Engineer: The target is a YchJ-like middle NTF2-like domain-containing protein from Alteromonadaceae.

Target sequence: MNCYCCSNKPYSECCEPKHKALVVSESAEALMRSRYSAYCTGDWRYILNTYAKAQRETLTEDALRESAAGTKWLYLAIVTQSNSSSPQPGLQAQVEFKAFYALKHKLYLMHETSDFVVEDNEWRYTTGVMHPDTDIVKVGRNDACFCHSGKKFKQCCLKRI

Starting minibinder: SRRARRLRRLRRELERRAAEVEREMEALRGQPLGEEVLRDFAQRLSAMVKALFFNPELEGPLARRVFRLYRRARRRAAEYYRRHGHHHHFHQ

Co-folded model of the target and the binder:
Amino acid sequence: MNCYCCSNKPYSECCEPKHKALVVSESAEALMRSRYSAYCTGDWRYILNTYAKAQRETLTEDALRESAAGTKWLYLAIVTQSNSSSPQPGLQAQVEFKAFYALKHKLYLMHETSDFVVEDNEWRYTTGVMHPDTDIVKVGRNDACFCHSGKKFKQCCLKRI
Amino acid sequence: SRRARRLRRLRRELERRAAEVEREMEALRGQPLGEEVLRDFAQRLSAMVKALFFNPELEGPLARRVFRLYRRARRRAAEYYRRHGHHHHFHQ
């Protein structure tokens, strides 16, 4: 099956090896994609373990599960990133993304620039800043779907809302 | 219910965090601020905005306060980057 992170690669060749701890993320973007996929699969331990230490100390798996309850992730697009470097001590990176999700039958856009640091020779997520277009979204039933499937919204992502 | 208790705890936490950020921003009113301070405000307020979007039941005075503070922090950050020629897309 195609990966949840919308990379158009199979899950087994994209995020699954990271979730199984077989490889580390090769870039901050790869980490961001693997965390998005983990939100889709409900892998809260992976989410917790990929936070930087300072942020991880304030979180639990149960809190993450509860905060995500009812959210259905529909599409992920990477807008830009500061670099594609492999993790080396002292490096930082930013990844800007747009994520579309459904909650309580409404469609939302989350537009975030996320910050990453290196700890223990691995990329870790710290926090991010929301862009101003983060909001509820209106899409016409006959508009091209935001997932770029080539289908109208009513015959594509609307069915998932 | 468990969800109702979680929402009450989250509301109290967000109220506390918003008040703290507001006091810090007010204390620094009129002073030139460095990039790290401005980014810290933006990050803290963005986390609160994110929590409010995932919990639409919290709409109301708290949400309006958080969004007002967030817009103010963004304006300060945009002014800083304008003066120093630095580009951060999240401020545009």

Analyst: Every structure and binding effect here is computed, not measured.

Engineer: What does Y70N in the binder do to binding?

Analyst: It weakens predicted binding, so the starting design remains the parent. Tyr70, in the binder's third helix, rests against target Met130 and hydrogen-bonds to its backbone. With the smaller asparagine, the binder cannot be placed reliably, which suggests that this parent depends on the ring's contact.

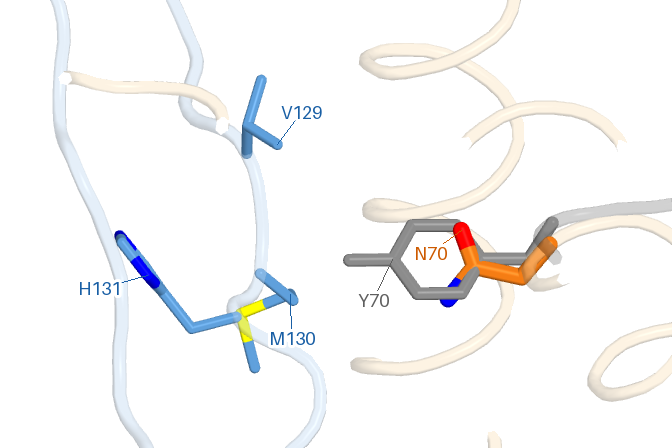
Y70N near target Val129, Met130 and His131, with the old side chain in gray, the new one in orange and target residues in blue. These views use one predicted model apiece and draw its polar contacts as dashes; the text follows the consensus of the predictions, so the two can differ.

Engineer: Say what R74V does to the interaction with the target.

Analyst: It tightens the predicted interaction greatly, and this mutant becomes the parent. Both side chains at this third-helix position lie against target Pro132. A compact, nonpolar valine may suit the proline ring better than a long, charged arginine, though the contacts alone don't explain so large an effect.

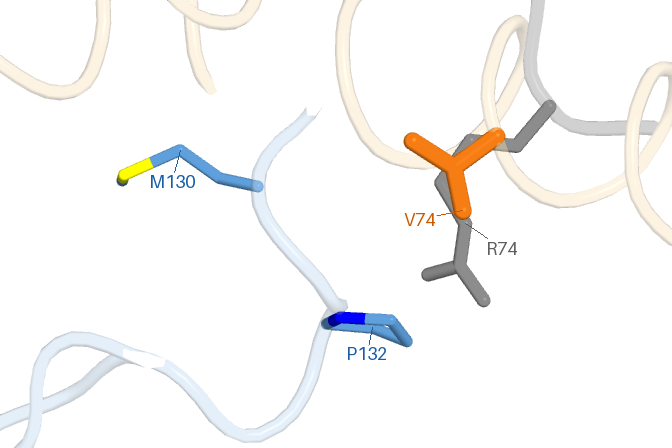
R74V beside target Met130 and Pro132.

Engineer: Gain, loss or no change from F53M?

Analyst: No real change is predicted, so the parent keeps Phe53. In the binder's second helix, methionine covers target Tyr108, Thr134 and Asp135 as phenylalanine does. A backbone hydrogen bond to target Tyr101 also appears, with no evident benefit.

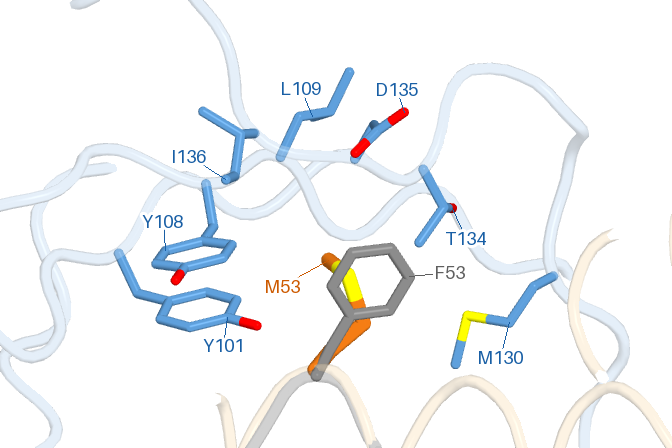
F53M among target Tyr101, Tyr108, Thr134 and Asp135.

Engineer: Which direction does binding move with R3Q and E57R together?

Analyst: Steeply downward in the prediction. In the parent, binder Arg3 sits near the like charge of target Lys104, while binder Glu57 forms a salt bridge with that lysine from a loop. The mutant has no dependable bound structure. Turning the salt bridge into a repulsion is a plausible cause, but neither substitution is tested alone.

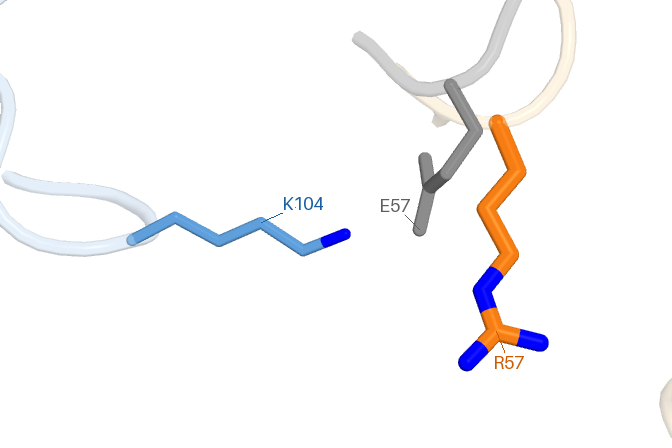
E57R next to target Lys104.

Engineer: For binding to the target, is the V49Y and Y70E mutant an upgrade or a downgrade?

Analyst: A large predicted downgrade. The parent's Val49, in the second helix, makes no lasting target contact, while its Tyr70 lies against target Met130 and Pro132 and hydrogen-bonds to the backbone of Met130 and His131. The mutant's placement is uncertain. Added bulk at 49, a charge replacing the ring at 70, or both could be responsible.

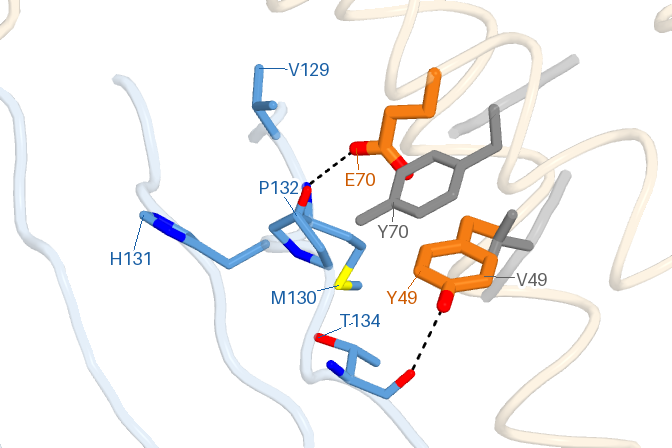
Y70E and V49Y near target Val129, Met130, His131 and Pro132.

Engineer: What does K50V do to binding?

Analyst: It weakens predicted binding severely. From the binder's second helix, Lys50 forms a salt bridge with target Glu112 and leans on target Met130. Valine has neither the charge nor the reach, which probably explains why no convincing complex emerges.

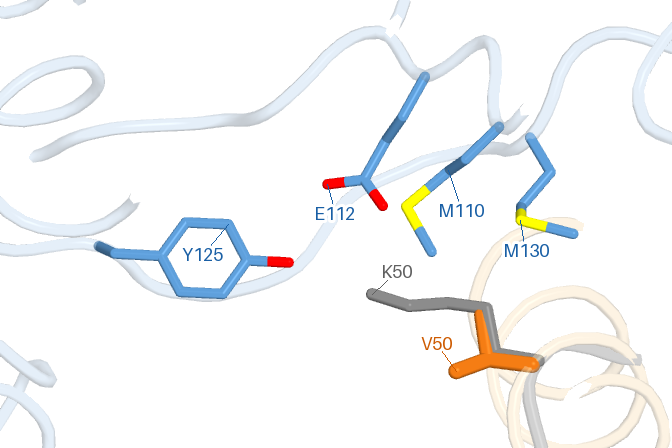
K50V laid onto the parent's pose, with target Met110, Glu112, Tyr125 and Met130.

Engineer: Say what Y70V with Q92F does to the interaction.

Analyst: It loosens the modelled interaction sharply, leaving the binder's position unresolved. Valine cannot supply the hydrogen bonds that binder Tyr70 makes to the target backbone at Met130 and His131. Gln92, at the binder's end, has no stable target contact, so position 70 is the likelier cause, although the pair doesn't prove it.

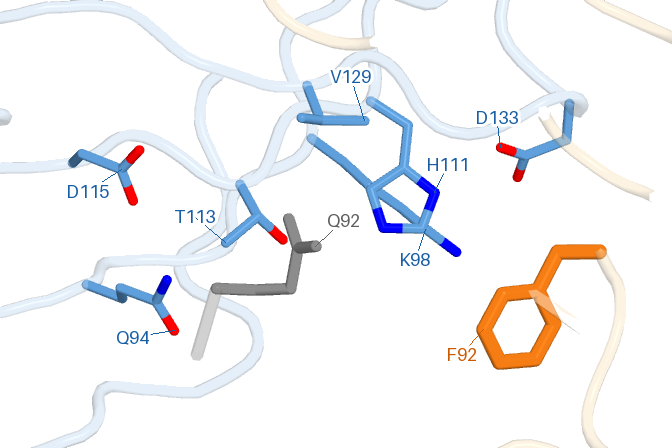
Q92F with target residues including Gln94, Thr113, Asp115 and Val129.

Engineer: Gain, loss or no change from H91N?

Analyst: A predicted loss, so the parent keeps His91. Neither histidine nor asparagine holds a consistent contact with the target from this spot in the binder's tail, and the contacts don't explain the result.

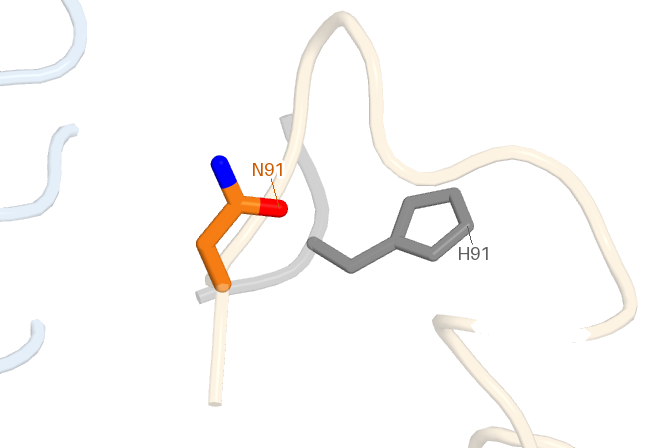
H91N with the parent laid onto the mutant's pose and no target residue close enough to draw.

Engineer: Which direction does binding move with A42M plus K50M?

Analyst: Far downward, as computed. In the parent's second helix, Ala42 sits against target Val129 and Lys50 pairs with target Glu112. The mutant yields no trustworthy arrangement. Methionine at 50 keeps much of lysine's length but cannot form the salt bridge, and methionine at 42 may crowd Val129. Their effects can't be separated here.

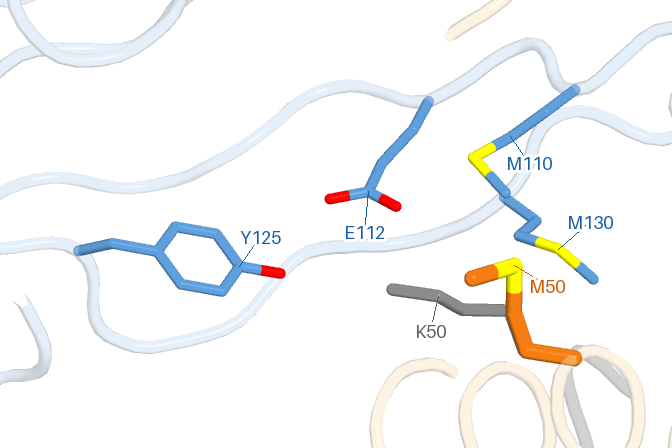
K50M near target Met110, Glu112, Tyr125 and Met130.

Engineer: Is the Y70R mutant an upgrade or a downgrade?

Analyst: A major downgrade in predicted binding. Binder Tyr70 fits along target Met130, His131 and Pro132, whereas the arginine mutant has no clear placement. Arginine can donate hydrogen bonds, but its flexible, charged side chain seems a poor stand-in for tyrosine in this parent.

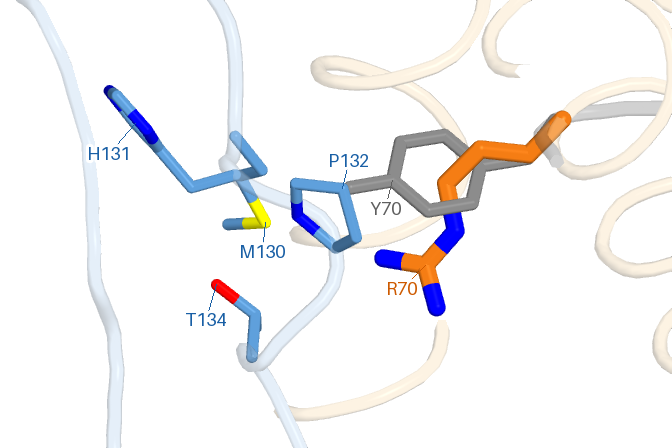
Y70R beside target Met130, His131, Pro132 and Thr134.

Engineer: What does Q92H do to binding?

Analyst: Nothing notable; predicted binding holds steady, and the parent is unchanged. The binder's terminal residue has no persistent target contact as glutamine or histidine, so there is presumably little to gain or lose from the swap.

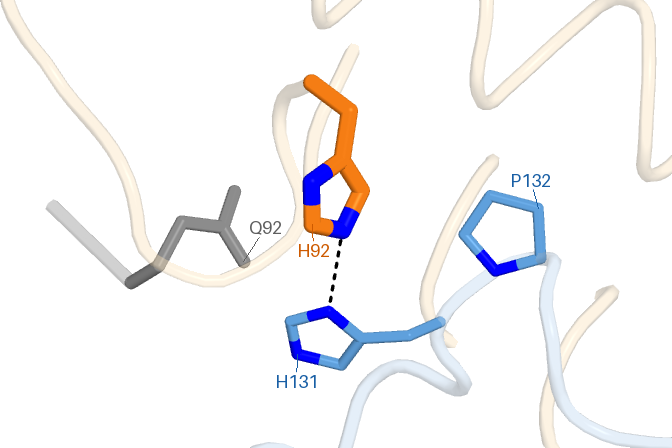
Q92H with the parent laid onto the mutant's pose, showing target His131 and Pro132.

Engineer: Say what F53D does to the interaction.

Analyst: It loosens the predicted interaction drastically. Binder Phe53 nestles against target Tyr108, Thr134 and Asp135, and with aspartate there is no reliable complex. The likely problems are lost nonpolar surface and a negative charge brought close to Asp135.

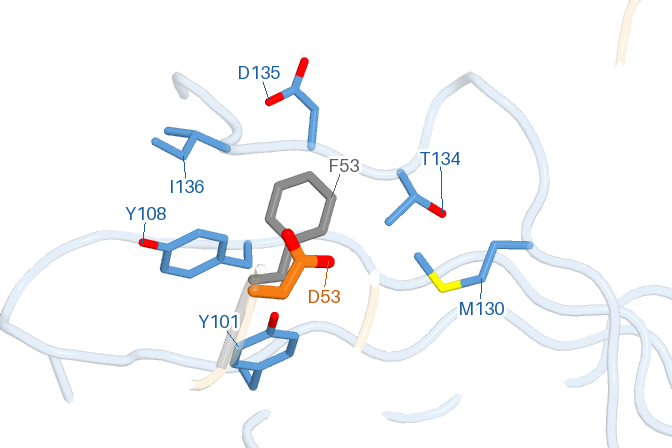
F53D laid onto the parent's pose, among target Tyr101, Tyr108, Thr134 and Asp135.

Engineer: Gain, loss or no change from Y70N combined with A77L?

Analyst: A large predicted gain, and both substitutions join R74V in the parent. Binder Asn70 keeps a hydrogen bond to the backbone of target Met130 but gives up tyrosine's packing and its bond to His131. Further along the third helix, Leu77 just grazes target Val129, where alanine has no regular contact.

Engineer: How does that square with Y70N on its own?

Analyst: That mutant has Arg74 and Ala77, while this one has Val74 and Leu77. The more nonpolar helix may settle in a way that makes the ring unnecessary. These small contacts don't account for the gain, though, and A77L is never tested alone, so the credit belongs to the pair.

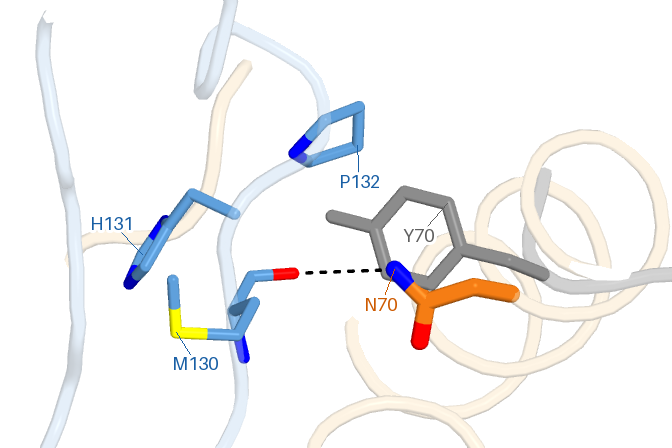
Y70N beside target Met130, His131 and Pro132.

Engineer: Which direction does binding move with F53M on this parent?

Analyst: Upward in the prediction, and Met53 is carried forward. It retains phenylalanine's contacts with target Tyr108, Thr134 and Asp135 and again adds the backbone hydrogen bond to target Tyr101. This time it also presses against Tyr101, which may be why a previously neutral substitution now helps.

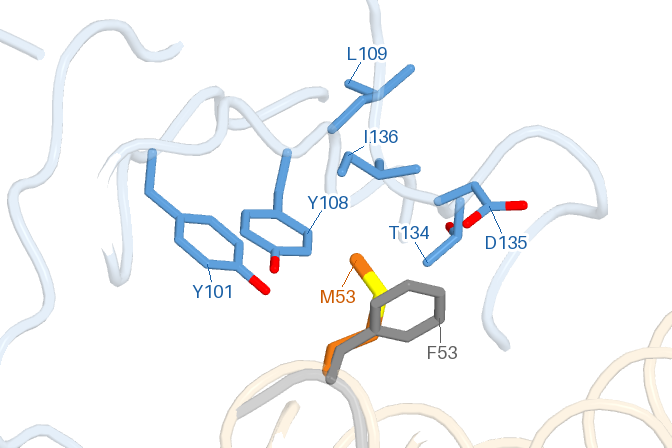
F53M with target Tyr101, Tyr108, Thr134 and Asp135.

Engineer: Is A42D an upgrade or a downgrade for binding?

Analyst: A substantial predicted downgrade, so the parent keeps Ala42. Aspartate still meets target Val129, but binder Gln43 loses its hydrogen bond to target Asp115, and binder Val74 loses contact with Val129. A charge against that nonpolar side chain probably unsettles the surrounding fit.

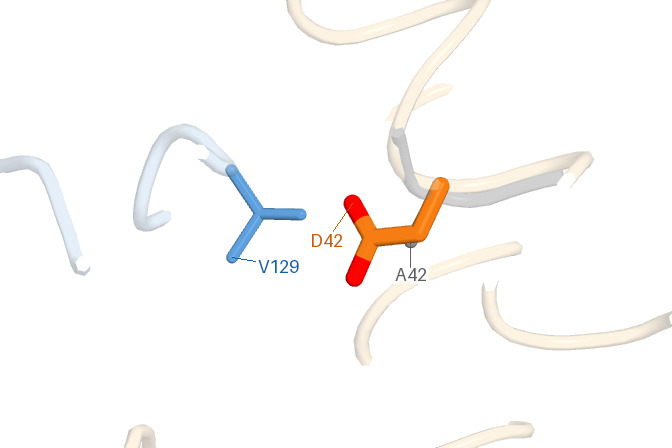
A42D against target Val129.

Engineer: What does R2H do to binding?

Analyst: Nothing notable; binding is expected to hold, and the substitution isn't kept. Arg2, in the binder's first helix, only brushes target Glu66, and histidine makes no sustained contact. That light touch appears dispensable.

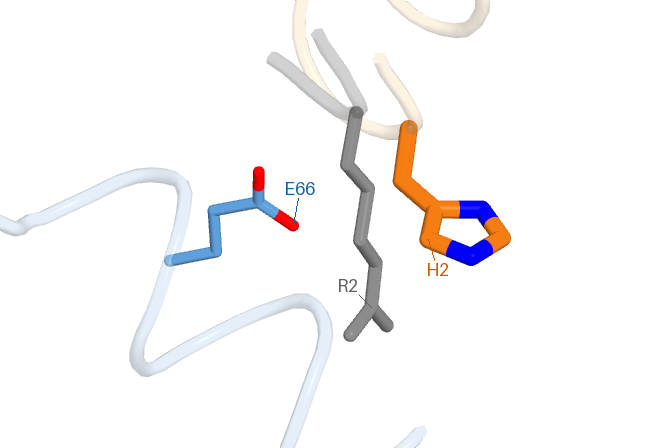
R2H near target Glu66.

Engineer: Say what S46N with F54Y does to the interaction.

Analyst: The modelled interaction holds about level, so the parent stays. In the binder's second helix, Ser46 touches target Val129 and Met130 and hydrogen-bonds to the Met130 backbone. Asn46 instead bonds to target Glu112 and the Gly128 backbone, resting on Gly128 and Met130. Binder Phe54 contacts target Thr71, Trp73, Tyr101 and Met110, of which Tyr54 keeps only Trp73. Binder Leu77 meanwhile settles onto target Val129. The gains and losses may cancel.

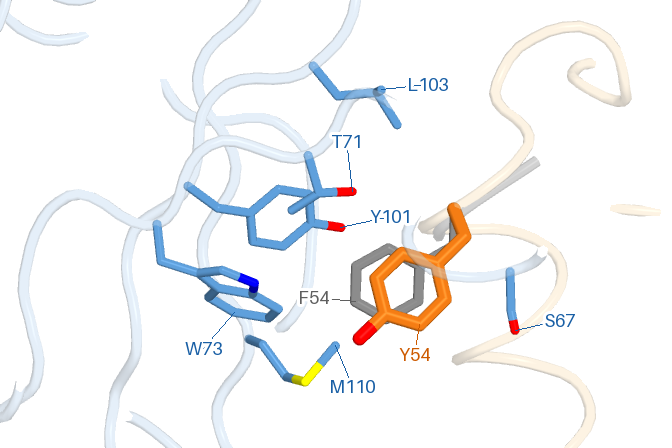
F54Y among target Thr71, Trp73, Tyr101 and Met110.

Engineer: Gain, loss or no change from R2G with R6K?

Analyst: Essentially no change in predicted binding, and neither is kept. Glycine drops binder Arg2's faint contact with target Glu66, while binder Lys6 forms a salt bridge with Glu66 where Arg6 simply lies against it. Rearranging charges here seems to matter little.

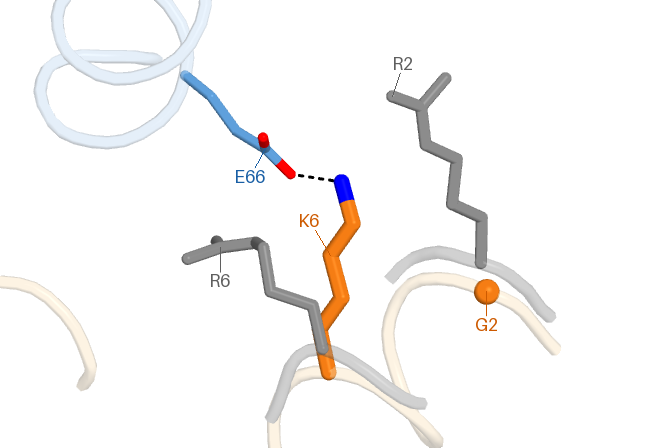
R6K and R2G near target Glu66.

Engineer: Which design ranks best overall?

Analyst: The one carrying F53M, Y70N, R74V and A77L. Its predicted binding is far better than the starting design's, and its interface is modelled with confidence.

Final sequence: SRRARRLRRLRRELERRAAEVEREMEALRGQPLGEEVLRDFAQRLSAMVKALMFNPELEGPLARRVFRLNRRAVRRLAEYYRRHGHHHHFHQ

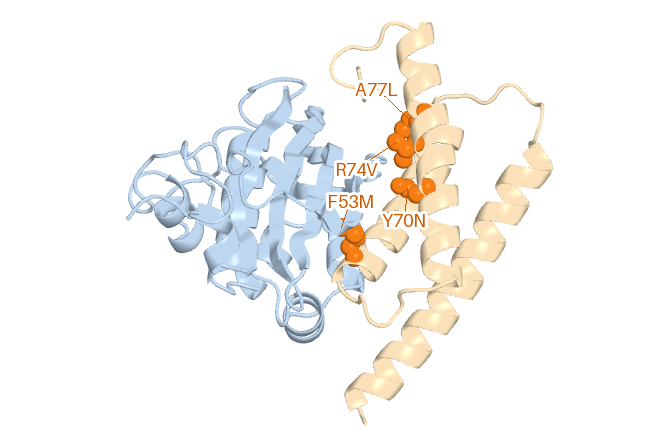
The whole final complex, with the target in pale blue, the binder in pale orange and side chains that differ from the start as orange spheres.

Engineer: What does this target want from a binder?

Analyst: The predictions favor close, mostly nonpolar packing along target Val129, Met130 and Pro132. The binder supplies it with a small Ala42 and with Ser46, Val49 and Val74, while Ser46 and Asn70 hydrogen-bond to the Met130 backbone. Asparagine at 70 is favored alongside Val74 and Leu77; in the mutants with Ala77, every replacement of tyrosine comes with a loss.

They also favor hydrophobic side chains at binder positions 53 and 54: methionine against target Tyr101 and Tyr108, and an aromatic ring against target Trp73. Matching charges surround this packing, with binder Lys50 facing target Glu112 and, on less direct evidence, binder Glu57 facing target Lys104. Binder Arg39 and Gln43 add polar contacts with target Asp115.

The predictions disfavor aspartate at binder positions 42 and 53, removal of Lys50 and, probably, a positive charge at 57. Positions 2, 6 and 92 tolerate some change, though the loss with H91N shows that a residue without lasting contacts can still matter. As F53M and Y70N show, each substitution has to be judged in the parent that carries it.